# Editing a minibinder against an actinomycete amidohydrolase

Our target is an amidohydrolase from Actinomycetes, possibly just one domain of it. The site is built mostly from helices and loops, where tryptophans, leucines and alanines lie among charged side chains.

Here is the target: MIIDAHVQLWTADSLWAAAARHPRVRRDHDVDALRASLAASEVDACVLVEAGPGTSADTTRCLEIAAWTPWAVGVVGWAPLTDPDLGDIIGKHRAEPGGQHLVALQERVYELEEDFLDRPGTRAGLTAVAECGLAIELAVRTEQLPSVARLAEAMPGARIVLQQAGSPWVTGGAEGLAEWQRGIEPVAACGNVRAKLSGLVTLAHWDRWSVDDLRPYVDHAVEVFGARRLMFGSDWPTSELAATYPESLRAIASLLGGLHRDVFAETAVSTYQLELSDVRPAGPR

And here is our starting minibinder, 66 residues long: MTKEEKEEALEIIKEFHDRGLDKYLEVLYWPMSYRAPKQIEKFNISEEDKEKMRFLNEMFRKEERE

The predicted pose of the binder on its target:
């Protein structure tokens, strides 16, 4: 069983798609395109991550897709963390078609103020997420890693998932590595934090990266988190800015000496509490 | 973002592709977009092209927020 823990669905009619150099980006990235990418690399299942502009609508869409897609085994949704009705909002999503697939809520912290995760209103919302049995998933800038560590220390019972390994500045050379190491080490010292080795190619030089550019970051993540707190995610289709789907998979697999069982399956299963008994793989058997 | 703004942005994007300047468009994507205002000023391109890049950066931010 190979699980891609981080994929999104996008449409071609955005400035994002139009500006991309590669023609493979300038098209719809729907369920059929996703299935084709997974099957071509023999990836069995995925976790869908909502890609909306901060509304519940994309969470509903992802849950509905998961309801009819036997290889979409989980959904990372979004809901307004400071809304006093957050628990009711989560409950409504769980009652929607595919609602049993809701496994986490994410926030795009990289667009928010440095103190966002420290605010009492945010903490109350994150507590509600954890009490509903969902993981807390965060996309951050490297500079925000100290606030993730404070959150993890304050909420030891919460399952926290850090996207893109905390967004290291891969093109920043030794300075980028050192800055990220200082930020990520206190985060990884918190046993309730998991990290996605996802989208790392997009943090590098898109047209000339190599596996060696990623090696110091993957090696350090393994050292400080351990493989049982790391999971593979492609970050498809965003990763196509820098790599094909198979290239993204092979880059991480080669750095780990193969398709590591924890990173490519068991960490996602334990973190998201995935039910795999009814899974039908994306590719043909 | 208005329909007219989106059409102008798409036209500039096409122009940059046609002129072989599409490498500069990469700064508009996260995470590089965090540094885009400063990076645009450092590019070895004309002031007119920098103005186009500033406009595109504004339109990308509007698209992300809407």
């Amino acid at each position: 069983m190979i699980i891609d823990a981080h994929v999104q669905l996008w449409t071609a009619d955005s400035l994002w798609a139009a500006a991309a150099r590669h023609p493979r980006v300038r098209r719809d990235h729907d369920v059929d395109a996703l299935r084709a990418s997974l099957a071509a690399s023999e990836v069995d299942a995925c976790v869908l991550v909502e890609a909306g502009p901060g509304t519940s609508a994309d969470t509903t869409r992802c849950l509905e897709i998961a309801a009819w897609t036997p290889w979409a085994v989980g959904v990372v949704g979004w809901a307004p963390l400071t809304d006093p009705d957050l628990g009711d909002i989560i409950g409504k999503h769980r009652a929607e078609p595919g609602g049993q697939h809701l496994v986490a809520l994410q926030e795009r912290v990289y667009e928010l103020e440095e103190d966002f995760l420290d605010r009492p209103g945010t903490r109350a919302g994150l507590t509600a997420v954890a009490e509903c049995g969902l993981a807390i998933e965060l996309a951050v800038r490297t500079e925000q890693l100290p606030s993730v560590a404070r959150l993890a220390e304050a909420m030891p019972g919460a399952r926290i998932v850090l996207q893109q390994a905390g967004s290291p500045w891969v093109t920043g050379g030794a300075e980028g590595l050192a800055e990220w190491q200082r930020g990520i080490e206190p985060v990884a010292a918190c046993g309730n934090v998991r990290a996605k080795l996802s989208g790392l190619v997009t943090l590098a030089h898109w047209d000339r990266w190599s596996v060696d550019d990623l090696r110091p970051y993957v090696d350090h993540a393994v050292e400080v988190f351990g493989a049982r707190r790391l999971m593979f995610g492609s970050d498809w289709p965003t990763s196509e800015l820098a790599a094909t789907y198979p290239e993204s998979l092979r880059a991480i697999a080669s750095l780990l000496g193969g398709l590591h069982r924890d990173v490519f399956a068991e960490t996602a299963v334990s973190t998201y509490q995935l039910e795999l008994s009814d899974v039908r793989p994306a590719g043909p058997r | 973002m208005t329909k007219e703004e989106k059409e102008e942005a798409l036209e500039i994007i096409k122009e940059f592709h046609d002129r072989g300047l599409d490498k500069y468009l990469e700064v508009l994507y996260w995470p590089m977009s965090y540094r885009a205002p400063k990076q645009i000023e450092k590019f070895n391109i004309s002031e007119e092209d920098k103005e186009k890049m500033r406009f595109l950066n504004e339109m990308f931010r509007k698209e992300e927020r809407e």

Nothing here has been assayed; every structure and every effect on binding is a model's prediction. Each mutant is made from the best design so far and compared with it.

## M1I

We begin at the binder's first residue with M1I, which is predicted to leave binding about the same. Methionine has no steady partner, and isoleucine only grazes target L15. A few contacts appear elsewhere, including a salt bridge from binder R65 to target E111, but bring no clear benefit. We keep M1.

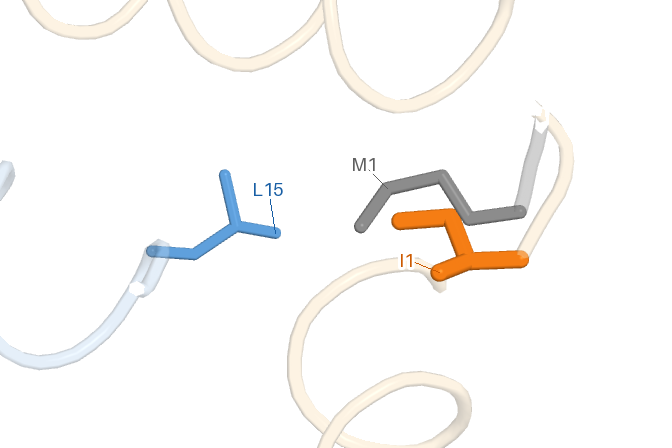
M1I beside target L15, with the old side chain gray, the new one orange and the target's residues blue. Dashes in these pictures mark polar contacts in a single prediction; some don't hold up in repeat predictions, and the text doesn't count them.

## E64L

E64L, in helix 4, is predicted to boost binding. The glutamate sits near target E111, one negative charge beside another. Leucine is neutral and lightly brushes target W10, G52, P53, G54 and R108.

The binder also shifts: its K6 forms a salt bridge with target D13, its W30 meets target R141, and its E66 makes a backbone hydrogen bond with target P53. Relief of charge repulsion is a plausible cause. We carry E64L forward.

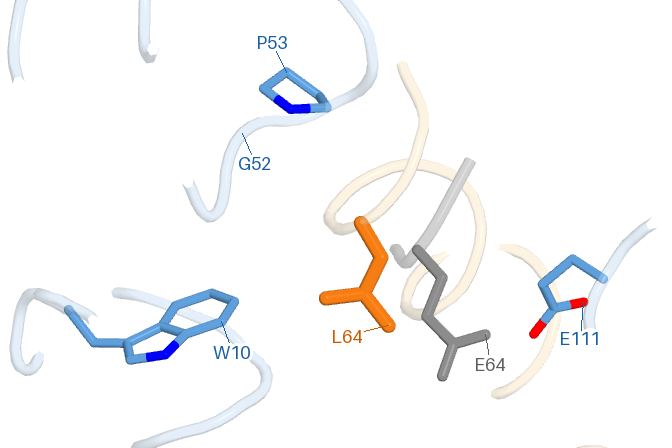
E64L with target W10, G52, P53 and E111.

## A9V/Y29V/E63H

With A9V/Y29V/E63H, the design is far less likely to bind, by the model. Position 9, in helix 1, still touches target L15. Valine at loop position 29, however, loses tyrosine's hydrogen bonds to the backbone of target W16 and A20, and its packing against A19, A20 and W206. In helix 4, histidine gives up glutamate's hydrogen bonds to the backbone of target L15 and W16. We cannot apportion the blame, and we keep none of the three.

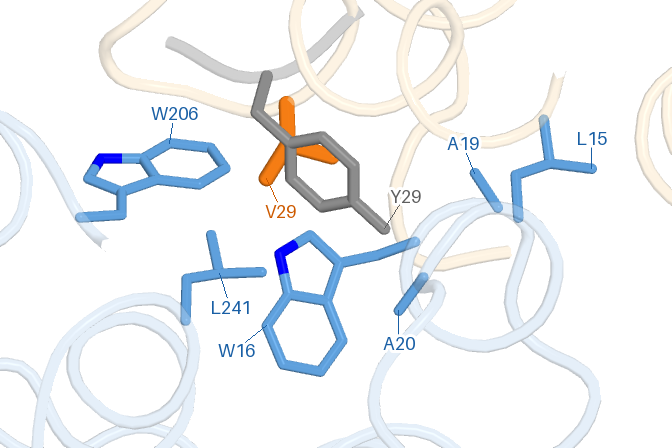
Y29V with target L15, W16, A19, A20, W206 and L241.

## F60I

F60I, in helix 4, is expected to reduce affinity sharply. The phenylalanine ring spans target L15, W16 and A19, whereas isoleucine reaches only L15. Both are hydrophobic, so the ring's breadth is probably what suits this patch. F60 stays.

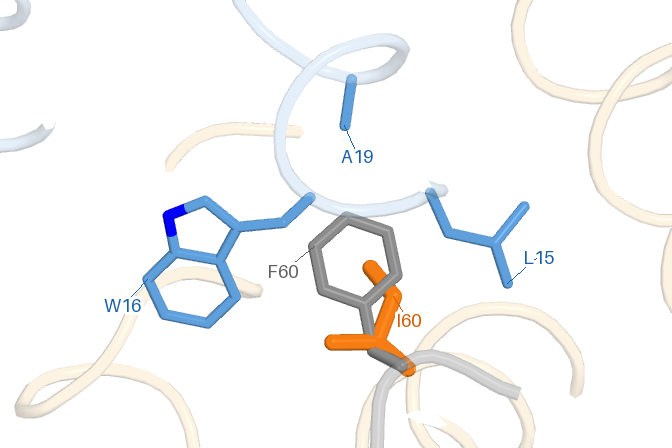
F60I with target L15, W16 and A19.

## M1A/E26D/E66R

This mutant, M1A/E26D/E66R, is predicted to bind far worse. Alanine loses the contact that M1 now makes with target L15. Aspartate in helix 2 trades a salt bridge with target R21 for one with R24 and a hydrogen bond to H22. The terminal arginine pairs with target E111 instead of bonding to the P53 backbone. The whole binder sits differently, and no single edit can be held responsible. We set this mutant aside.

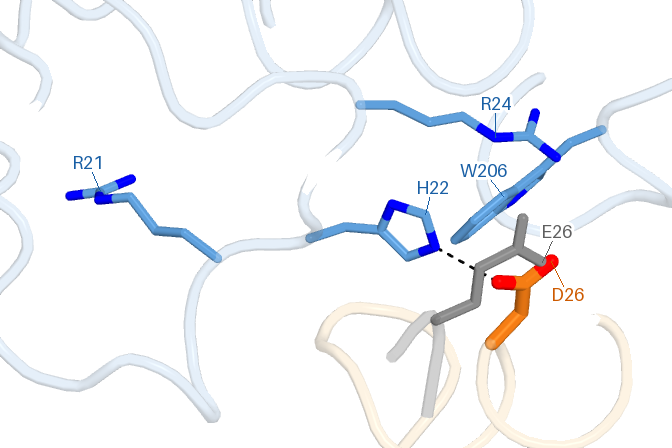
E26D with target R21, H22, R24 and W206.

## E26D

On its own, E26D is expected to enhance affinity. Aspartate keeps the salt bridge to target R21 and the contact with W206, and now also rests against R21. Being one carbon shorter, it may hold the same charge in a snugger fit. Notice that an edit can help even though a combination containing it does not. D26 joins L64.

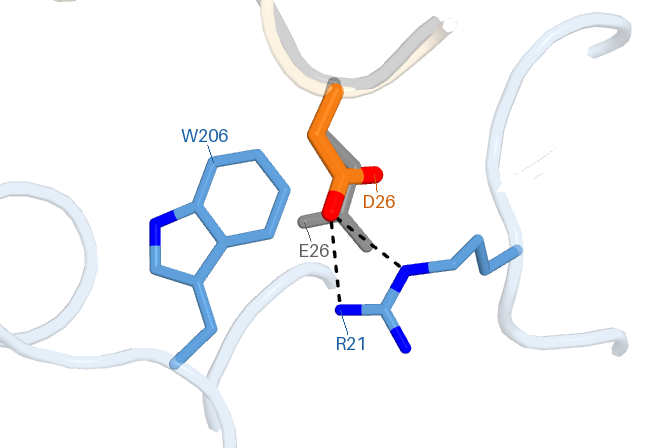
E26D with target R21 and W206.

## E63A

Back in helix 4, E63A is predicted to diminish binding greatly. Glutamate lies against target S14 and L15 and hydrogen-bonds to the backbone of L15 and W16. Alanine's side chain cannot make those bonds, and it merely skims target A19 in an altered pose. In this design, the glutamate seems to help position the binder, so we retain it.

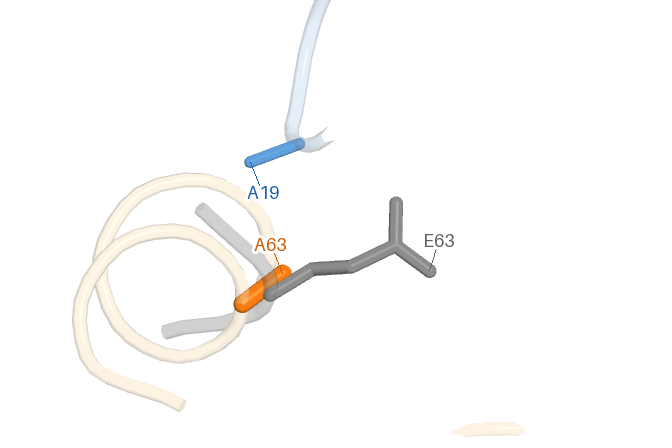
E63A near target A19, with the old binder laid onto the new pose.

## M32F/Q39I/E66Q

The model finds M32F/Q39I/E66Q much less likely to bind. Beforehand, binder loop residue M32 leans on target W206, Q39 in helix 3 has no regular partner, and terminal E66 grazes the target. Afterwards the binder cannot be placed reliably, so we have no new contacts to interpret. We drop all three edits.

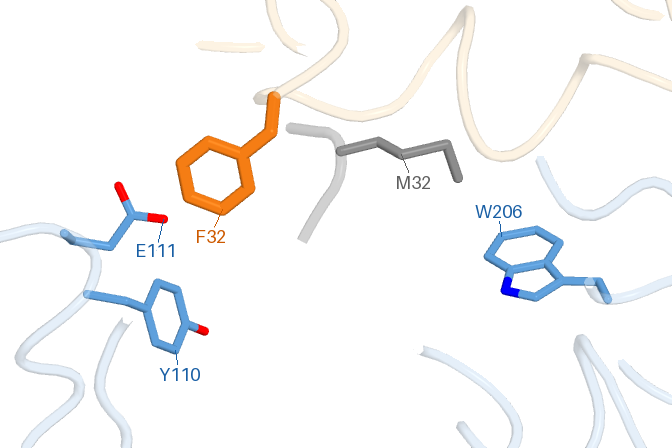
M32F with target Y110, E111 and W206, the mutant laid onto the earlier design's pose.

## M59L

With M59L, in helix 4, the binder is predicted to bind more weakly. Either side chain makes only glancing contact with target L15. Binder R65 does lose its packing against target E111, but the contacts offer no clear explanation. We keep methionine.

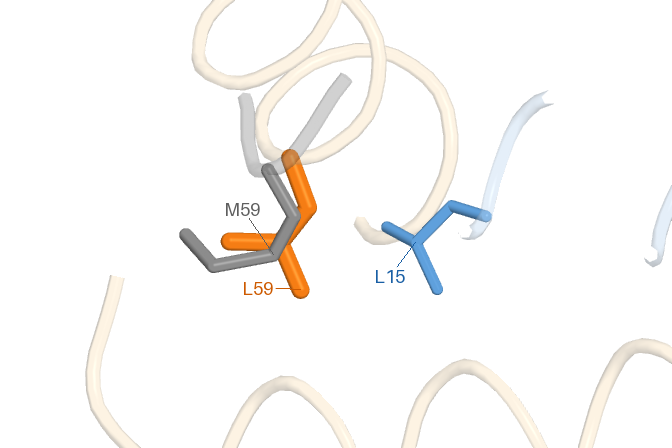
M59L beside target L15.

## M59F

At the same position, M59F is expected to reduce affinity substantially. Phenylalanine loses even the light touch on target L15, and the binder adopts another pose. Since leucine also falls short, methionine's flexible, unbranched chain may matter to how this helix settles. M59 remains.

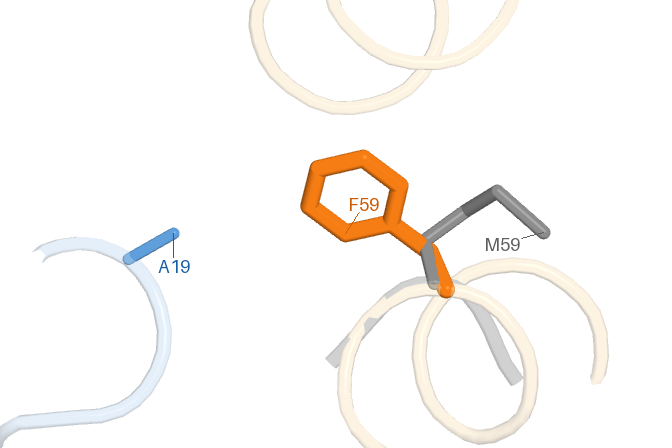
M59F near target A19, with the old binder laid onto the new pose.

## E66Q

E66Q alone leaves predicted binding essentially unchanged. The terminal glutamate only brushes target P53, G54 and T55, and glutamine finds no lasting contact. This charge appears dispensable, which points to M32F, Q39I or the combination as the trouble in the earlier triple. We stay with E66.

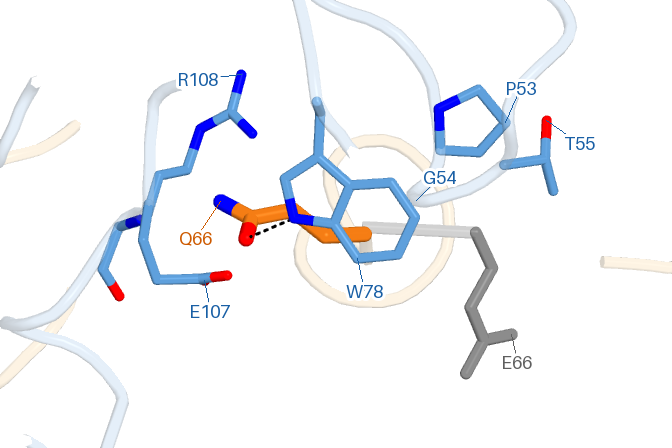
E66Q with target P53, G54, T55, W78, E107 and R108, the old binder laid onto the new pose.

## L25M/W30P/E63A

The mutant L25M/W30P/E63A is predicted to bind more tightly. Methionine in helix 2 keeps leucine's contact with target A19. Proline in the loop keeps target Y110 but gives up tryptophan's contacts with R141 and S167. Alanine again loses the hydrogen bonds to the target backbone, yet this time settles against target W16. Elsewhere, binder H17 gains packing and a hydrogen bond with target R26, while a few other contacts lapse.

Why is E63A tolerated now? Perhaps proline stiffens the loop so that the glutamate is no longer needed, but no mutant isolates that effect. We carry all three edits forward together.

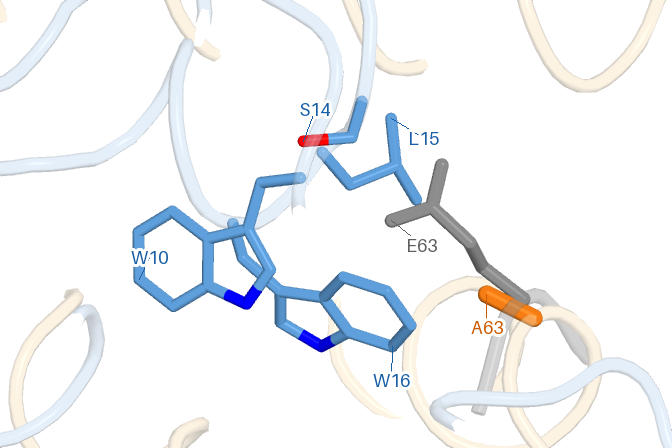
E63A with target W10, S14, L15 and W16.

## Y29L

Y29L, in the loop, is predicted to diminish binding severely. Leucine still packs against target W16, W206 and L241, but has no hydroxyl to bond with the backbone of W16 and A20. Binder H17 also loses its hydrogen bond to target R26. Hydrophobic packing alone seems insufficient here, and we keep tyrosine.

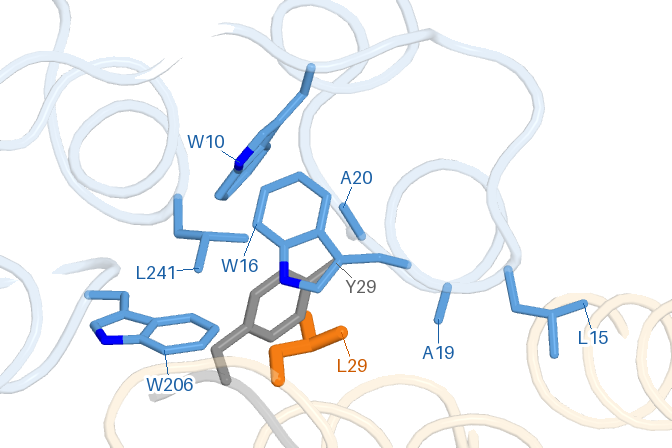
Y29L with target W10, L15, W16, A19, A20, W206 and L241.

## A9I

In helix 1, A9I makes binding far less likely, by the model. Alanine nestles against target L15; with isoleucine, that contact disappears and the binder sits differently. A bulky, branched side chain probably does not fit. That agrees with the triple containing A9V, although valine keeps the contact there. A9 stays.

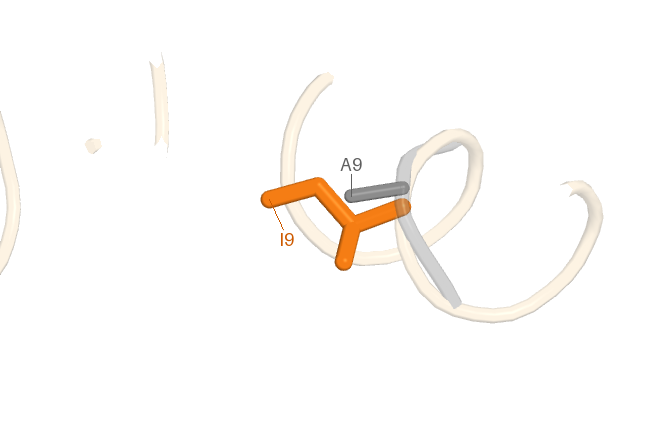
A9I, with the old binder laid onto the new pose.

## D26E

D26E restores the original residue in helix 2, and the mutant is predicted to bind worse. Glutamate still touches target W206 but loses the salt bridge with R21. We have now seen aspartate preferred in two backgrounds, which suggests that side-chain length matters at equal charge. We keep D26.

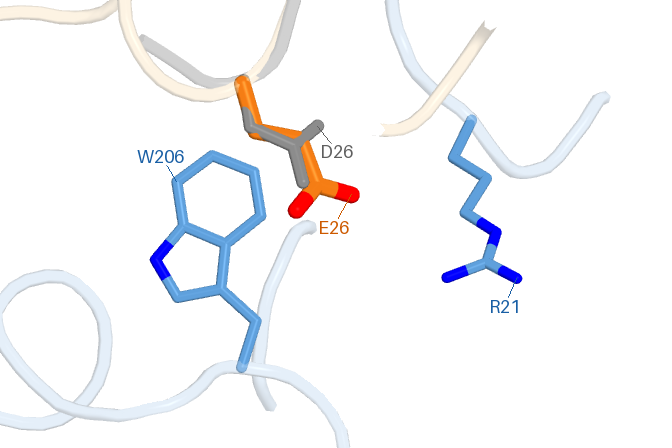
D26E with target R21 and W206.

## A9E/Y34F/R65G

Together, A9E/Y34F/R65G are expected to reduce affinity greatly. Glutamate at position 9 loses target L15, a poor partner for a charge. Phenylalanine in helix 3 keeps target R141 and adds Y110 and S167. Glycine, which tends to loosen helices, gives up a faint contact from helix 4 to target P53 and G54. The pose changes and the causes are entangled, so none of the edits can be singled out. We discard them.

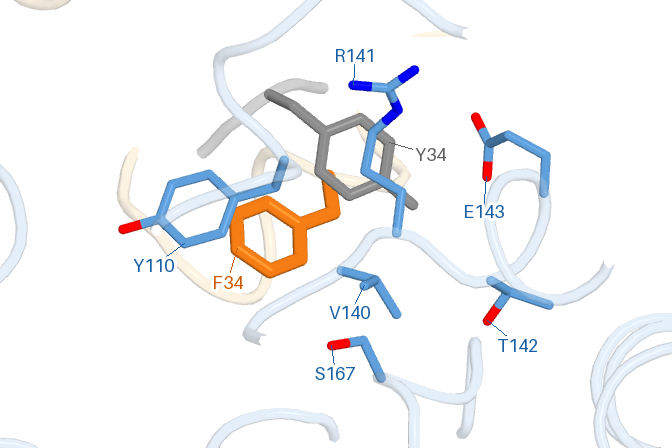
Y34F with target Y110, V140, R141, T142, E143 and S167.

## Y29T

Y29T is predicted to diminish binding. Of tyrosine's partners, threonine retains only target W206, and both backbone hydrogen bonds go. The setback is smaller than with leucine, possibly because binder Y34 gains a hydrogen bond to target E143. Tyrosine stays.

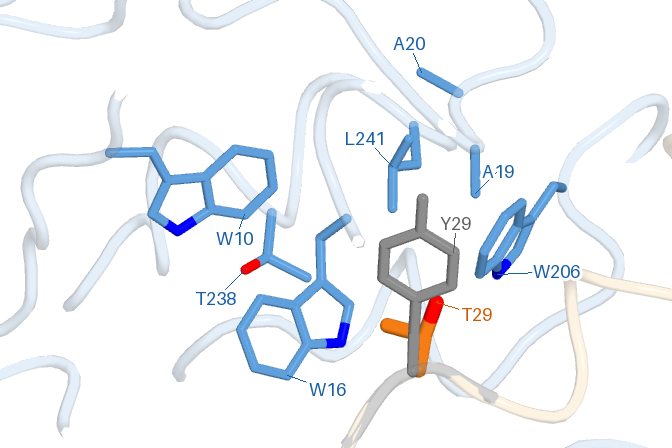
Y29T with target W10, W16, A19, A20, W206, T238 and L241.

## What this target wants

The best design overall carries L25M/E26D/W30P/E63A/E64L. It is predicted to bind far better than the start, and the model is confident of its interface.

Here is its sequence: MTKEEKEEALEIIKEFHDRGLDKYMDVLYPPMSYRAPKQIEKFNISEEDKEKMRFLNEMFRKALRE

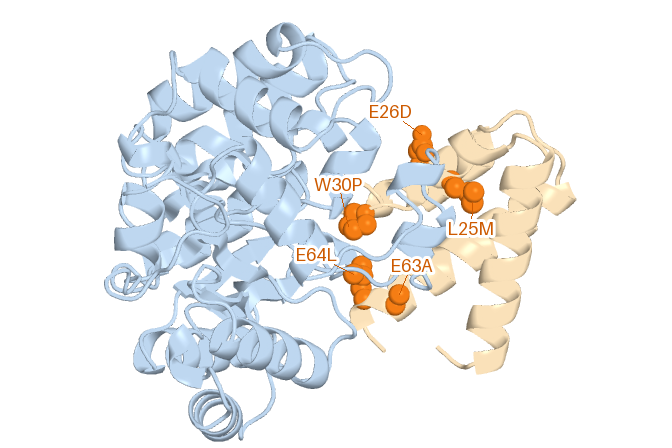
The final complex, with the target pale blue, the binder pale orange and the side chains that differ from the start as orange spheres.

The predictions favor hydrophobic cover over target L15, W16 and A19, supplied by binder A9, L10, I13, M25 and F60. Position 9 does best small, and position 60 aromatic. At binder position 29 they favor tyrosine, which both bonds to the target backbone and packs among W16, W206 and L241.

Around that core, they favor complementary charges: binder K6, D22, D26 and R61 pair with target D13, R26, R21 and E111, respectively. Of these, only position 26 is probed directly, and the shorter acid does better. Neutral leucine suits binder position 64, while alanine at 63 is favored only in company with M25 and P30.

They argue against an acid near target E111, bulk at binder position 9, removing the rings at 29 or 60, and replacing M59 with leucine or phenylalanine, however slight its contact looks.